The target is ubiquitin-related modifier 1 homolog, from Nematoda.

Target sequence: MKLALEFAGGSQTLVNNQTRHEIELADDKQWLMSDLLGWILENLLVDCSTPDLLIKDGTVRPGILVLVNDCDWELTGGLDSEISAGDTITFLSTLHGG

Starting binder sequence: NNFEDLSPEEQRLALIASIMIRGFKALIARRVLETGKDPYEVAEELKNSPEFLGAFSEEEIEYVVEKAGPEFEEEVEEYIKELQ

Predicted starting complex, target first:
Amino acid sequence: MKLALEFAGGSQTLVNNQTRHEIELADDKQWLMSDLLGWILENLLVDCSTPDLLIKDGTVRPGILVLVNDCDWELTGGLDSEISAGDTITFLSTLHGG
Amino acid sequence: NNFEDLSPEEQRLALIASIMIRGFKALIARRVLETGKDPYEVAEELKNSPEFLGAFSEEEIEYVVEKAGPEFEEEVEEYIKELQ
């Protein structure tokens, strides 16, 4: 299944300063946000020396705003948010990520 | 003007503007839920917040202000009405 990932607010520096990534996931299970974060670690952050600036302990770093399409992921289920084909998932790093 | 008529640089900036608007609206909703503050008060705090605006370059902010400013303000106002 095809998705778009968006990285902004500084998070794009972890993925070669590329804001938009069109990716394809194996369509063999119901993907959750927790699964997608694992995929990002293994496929987009594999050579990153500081992956904790985006993903730590199976979730996003505090101060990262995650959108499922245009909706705050906390309203779609957080780590249990279901990911569908054609979704756009946004990771917006804010300066107040403490 | 149509998105496809934009240069690659302007297309990138238009993408950032879309992310900024969507992020701004989501942060309003989140902070209203967390604090119980009036949505208009929250929106003004975020507009002036170095925490949100500091996430973006001067070029990105300038693009939003110059090219998408009226649409941004209108979209935020409509969204705030929905939160009430």

All structures and effects on binding described here are computed predictions, presumably reasonable, and none has been measured.

The first mutant is E51L/A55L. In the starting binder, E51 hydrogen-bonds to and rests against target H96, while A55 lies against target G9. Honestly, this mutant looks like a large step backward in predicted binding. It has no reliable placement on the target, so contacts cannot show which mutation is responsible. The starting design remains the baseline.

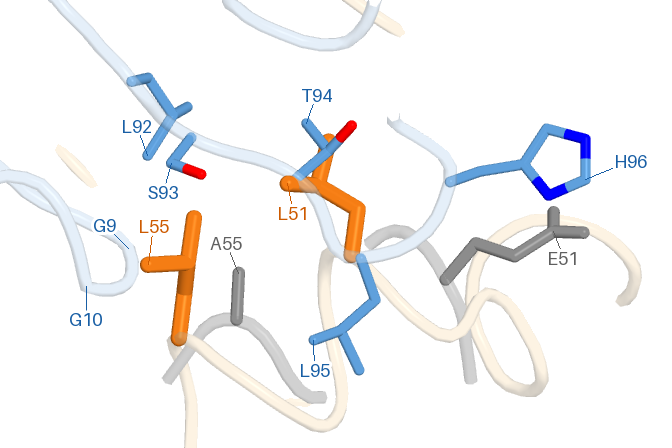
E51L/A55L is overlaid on the earlier pose near target G9 and H96, with old side chains in gray, new ones in orange and target residues in blue. In every panel, a dashed line is a polar contact in that particular model; the text counts only contacts that most of the models share.

A26E replaces an alanine in the binder's helix 1 that contacts target L65. The binder bearing A26E is predicted to engage the target far less tightly than the baseline does. Its bound arrangement is uncertain, but a longer, charged side chain plausibly fits poorly beside the leucine.

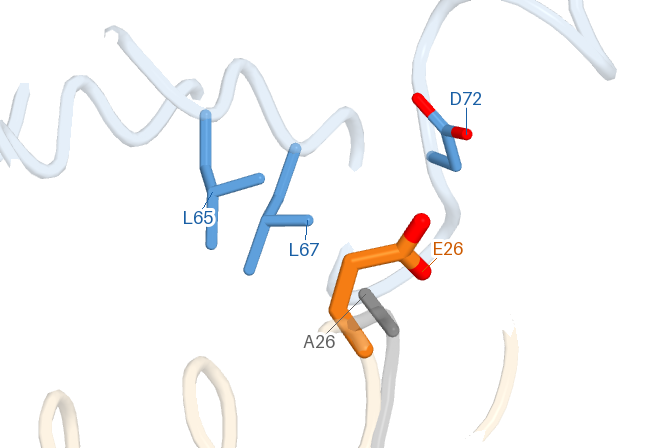
A26E is shown with target L65, L67 and D72.

E51L alone changes the helix 3 glutamate that hydrogen-bonds to target H96. Grafting it onto the baseline greatly loosens the modelled grip, and no dependable complex emerges. This mutation is therefore enough to account for the E51L/A55L result, perhaps because leucine offers the histidine no polar partner.

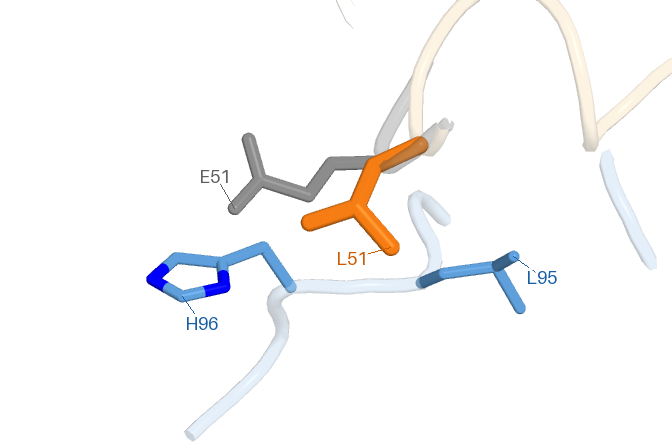
E51L is overlaid on the earlier pose beside target L95 and H96.

I19M/G54Y alters binder I19, which nestles among target E6, A8, T90 and L92, and G54, which grazes target L95. This variant is predicted to bind worse. Y54 now leans on L95, but M19 loses L92, and binder I16 loses its packing with target T19. Flexible methionine may fill this site less well than isoleucine, although the tyrosine could also contribute.

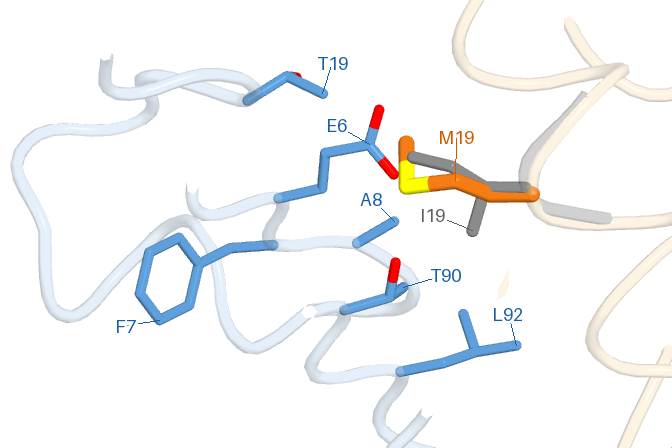
I19M is shown among target E6, A8, T90 and L92.

R12E/R22K changes two helix 1 arginines. R12 has no lasting partner, whereas R22 forms a salt bridge with target E6, contacts D70 and hydrogen-bonds to T90. The mutant looks like an improvement in predicted binding and becomes the baseline. K22 keeps the arginine's interactions and E12 gains a hydrogen bond to target T19, though binder A55 leaves target G9. The new bond is a plausible explanation, but neither mutation is tested alone.

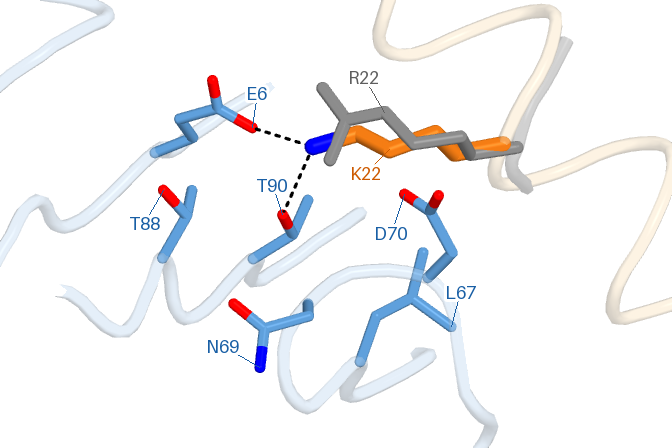
R22K is shown with target E6, D70 and T90.

F56I/E60W replaces the binder's loop residue F56, which rests on target L92, and E60 in helix 4, which makes no regular contact. The resulting binder is expected to engage the target less tightly than the baseline does. Neither new side chain touches the target consistently, suggesting that isoleucine lacks the ring's reach toward L92 and that tryptophan offers nothing in return.

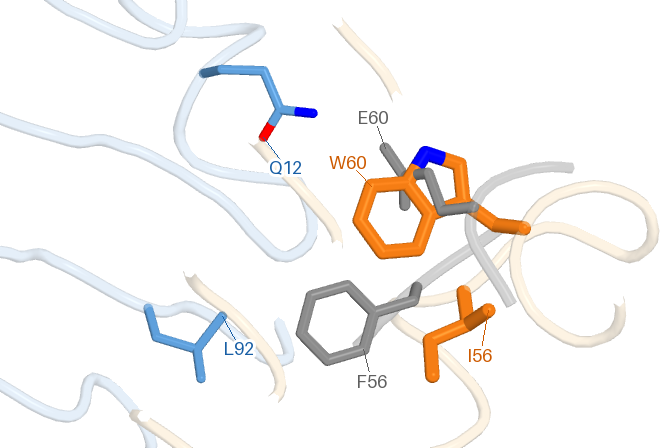
F56I/E60W is shown with target Q12 and L92.

I16L/R30Q changes binder I16, which only brushes target A8 and T19, and R30, which forms salt bridges with target D72 and E74. Grafting this pair onto the baseline loosens its predicted grip. L16 finds no stable partner, and Q30 makes only a hydrogen bond to D72. The loss of positive charge beside an acidic patch is the likelier cost.

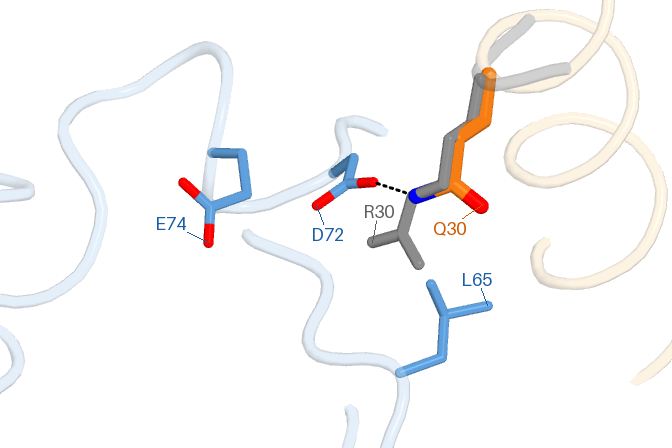
R30Q is shown with target L65, D72 and E74.

K22R/G23A restores arginine where binder K22 meets target E6, D70 and T90, and adds a methyl group where G23 skims target L65, L67 and L92. This variant is predicted to bind better, and both mutations join E12 in the baseline. The contacts are essentially unchanged and do not explain the gain. Alanine may stabilize helix 1 better than glycine does, but its effect cannot be separated from that of arginine.

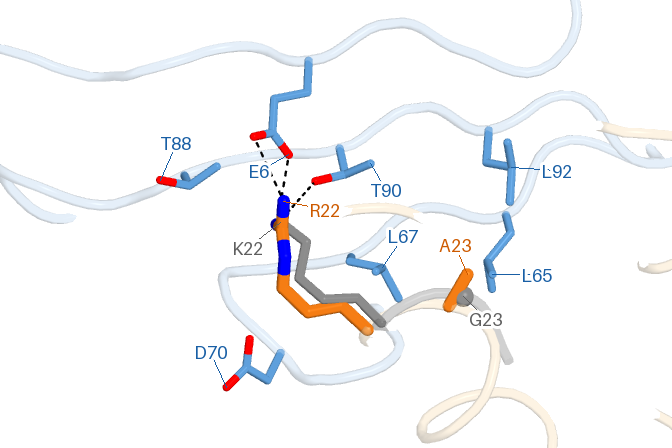
K22R/G23A is shown with target E6, L65, L67, D70, T90 and L92.

A26N replaces a binder alanine that now lightly touches target L67, D70 and D72. In the prediction, the mutant looks like a large step backward. N26 presses against L67 and hydrogen-bonds to the backbone of D70 and D72, so the loss comes despite added contacts. Crowding, or the cost of removing water from a polar amide, may outweigh them.

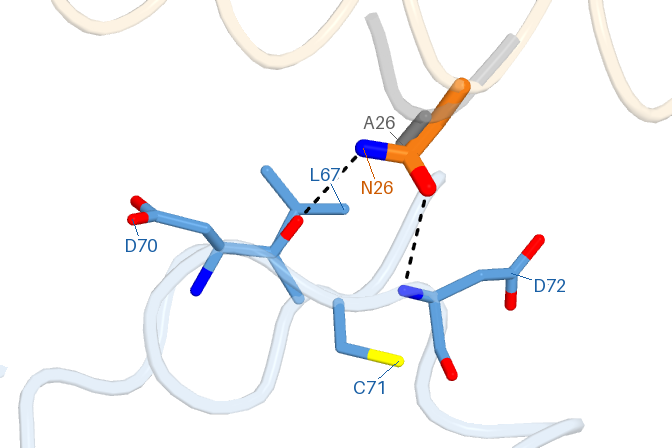
A26N is shown with target L67, D70, C71 and D72.

L27P/A55S changes binder L27, which contacts target L65, and A55, which now sits against target L92. The binder bearing both is predicted to engage the target far less tightly than the baseline does. It cannot be positioned with confidence. Proline probably disrupts helix 1, since it cannot donate a backbone hydrogen bond, though serine may add to the loss.

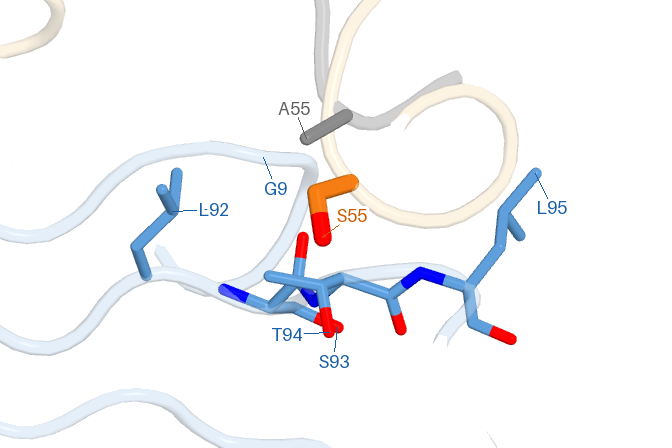
A55S is overlaid on the earlier pose near target L92, S93 and T94.

E51M/A55T alters the helix 3 residues that lie against target H96 and L92, respectively. Adding these mutations to the baseline loosens its computed grip. M51 contacts target T94 and L95 instead of H96, while T55 touches L92 and T94. As with E51L, a nonpolar side chain may be a poor substitute for glutamate near the histidine, but threonine's share is unknown.

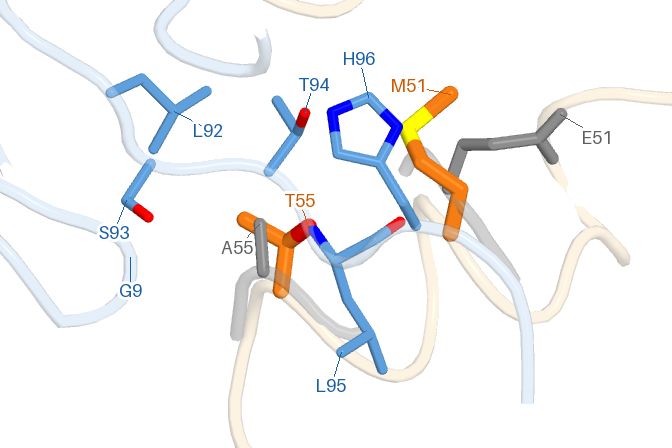
E51M/A55T is shown with target L92, T94, L95 and H96.

A23S/A55I replaces binder A23, in glancing contact with target L65, L67 and L92, and A55, which rests on L92. The variant is expected to bind worse. Both positions keep their partners, binder I19 regains target L92, and binder K25 gains a salt bridge with target D70, so the contacts do not explain the decline. A hydroxyl beside leucines, or a beta-branched residue in helix 3, may be unfavorable.

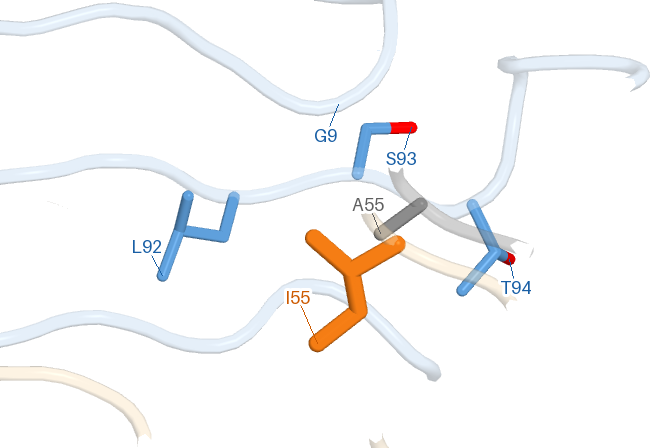
A55I is shown with target G9, L92, S93 and T94.

A23I/L27K enlarges the same binder A23 beside the target's leucines and replaces L27, which leans on target L65. Honestly, this mutant looks like a major setback for predicted binding. I23 meets L65, L67 and L92 more fully and binder A26 gains L67, but K27 scarcely reaches L65 and binder I19 loses target T90. Lysine probably suits this nonpolar surface poorly, and isoleucine may disturb the seating of the helix.

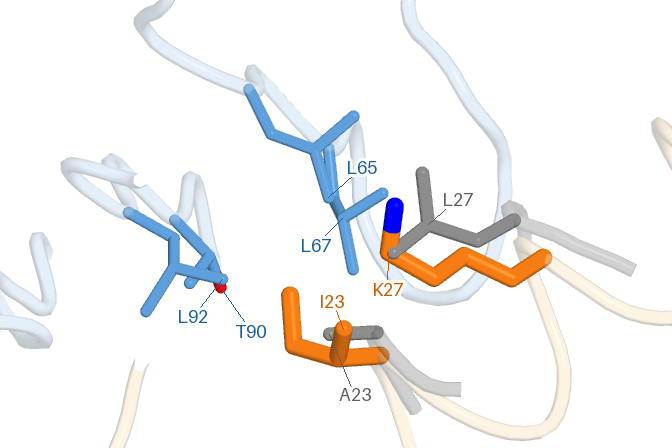
A23I/L27K is shown with target L65, L67, T90 and L92.

A55F places an aromatic ring in helix 3 where alanine touches target L92. The binder bearing A55F is predicted to engage the target more tightly than the baseline does, and the mutation is carried forward. F55 spreads across target L65, L92, S93 and T94, while binder I19 gains L92 and binder A26 gains target D72. The ring appears to cover a partly nonpolar surface beyond alanine's reach.

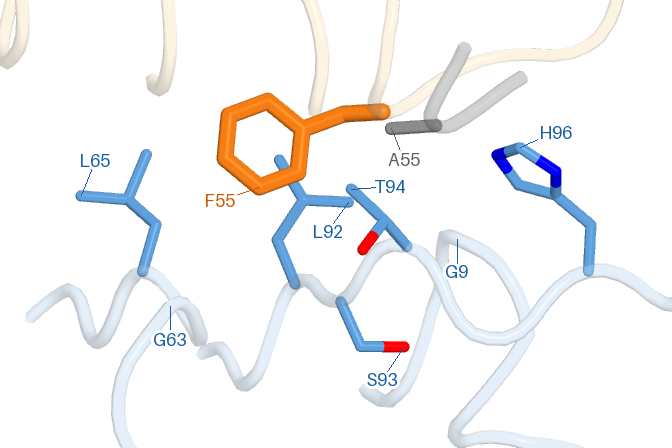
A55F is shown with target L65, L92, S93 and T94.

I19E/F55V changes binder I19, seated among target E6, A8, T90 and L92, and removes the ring covering target L65 and L92 through T94. Grafting the pair onto the baseline greatly loosens its predicted grip. The binder shifts: E19 keeps A8 and L92 and hydrogen-bonds to the backbone of target G9, while V55 keeps L92 and forms a backbone hydrogen bond with T94. Binder R22 and R30 make new interactions, but E12 and L15 lose target T19 and R20. Negative charge near target E6 and the missing ring may both contribute.

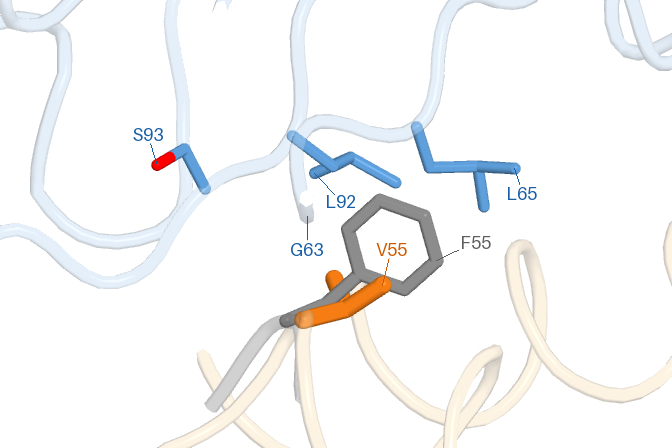
F55V is shown near target L65, L92 and S93, with the old binder overlaid on the new pose.

E12T/A26Y replaces binder E12, which hydrogen-bonds to target T19, and A26, which lies against target D72. This variant is predicted to bind far worse, and the baseline stands. No trustworthy bound structure results. Given the other mutations at position 26, tyrosine is probably too large, though losing E12 may also matter.

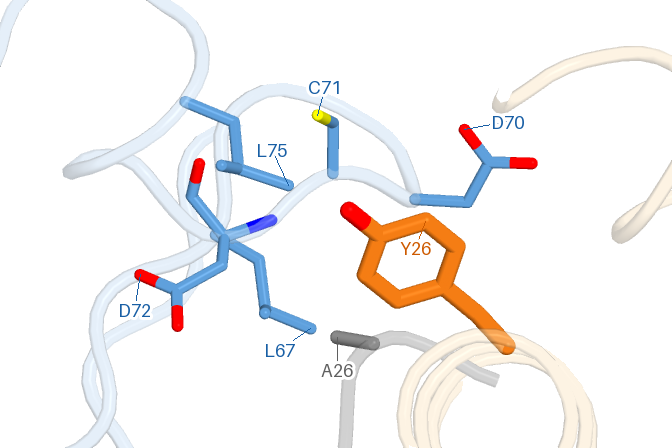
A26Y is overlaid on the earlier pose near target L67, D70, D72 and L75.

The best design overall is R12E/G23A/A55F, with position 22 back at its original arginine. It has a confidently modelled interface and is predicted to bind far better than the starting design.

Final binder sequence: NNFEDLSPEEQELALIASIMIRAFKALIARRVLETGKDPYEVAEELKNSPEFLGFFSEEEIEYVVEKAGPEFEEEVEEYIKELQ

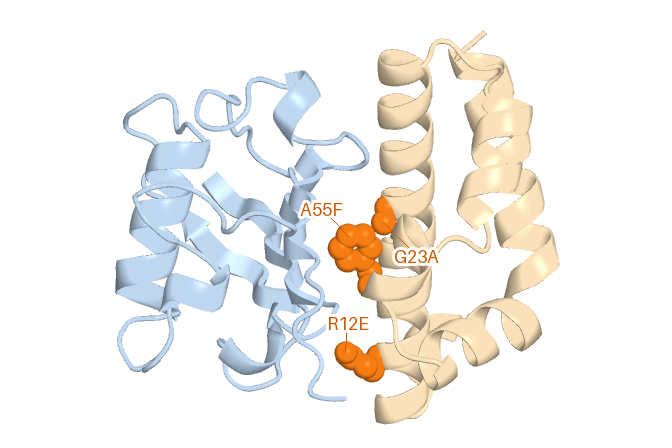
The final complex is shown with the target in pale blue, the binder in pale orange and the side chains of R12E/G23A/A55F as orange spheres.

The predictions favor a binder that covers the target's exposed strands with nonpolar side chains: I19 against A8, T90 and L92, L27 against L65, and F56 against L92. An aromatic ring at binder position 55 extends this cover and is the only gain traced to a single mutation. Around this center they favor complementary polar groups, with a positive residue at 22 for target E6, R30 for target D72, E12 for target T19, and glutamate at 51 near target H96. Binder L15 and L33 add packing against target R20 and L75.

Where helix 1 approaches the target closely, the predictions favor alanine, clearly at position 26 and more tentatively at 23, which changes only in paired mutants. They disfavor larger residues at 26, even one that adds hydrogen bonds, and leucine at 51. With less certainty about individual blame, they also disfavor charge at 19 or 27, proline within helix 1, and removal of the rings at 55 and 56.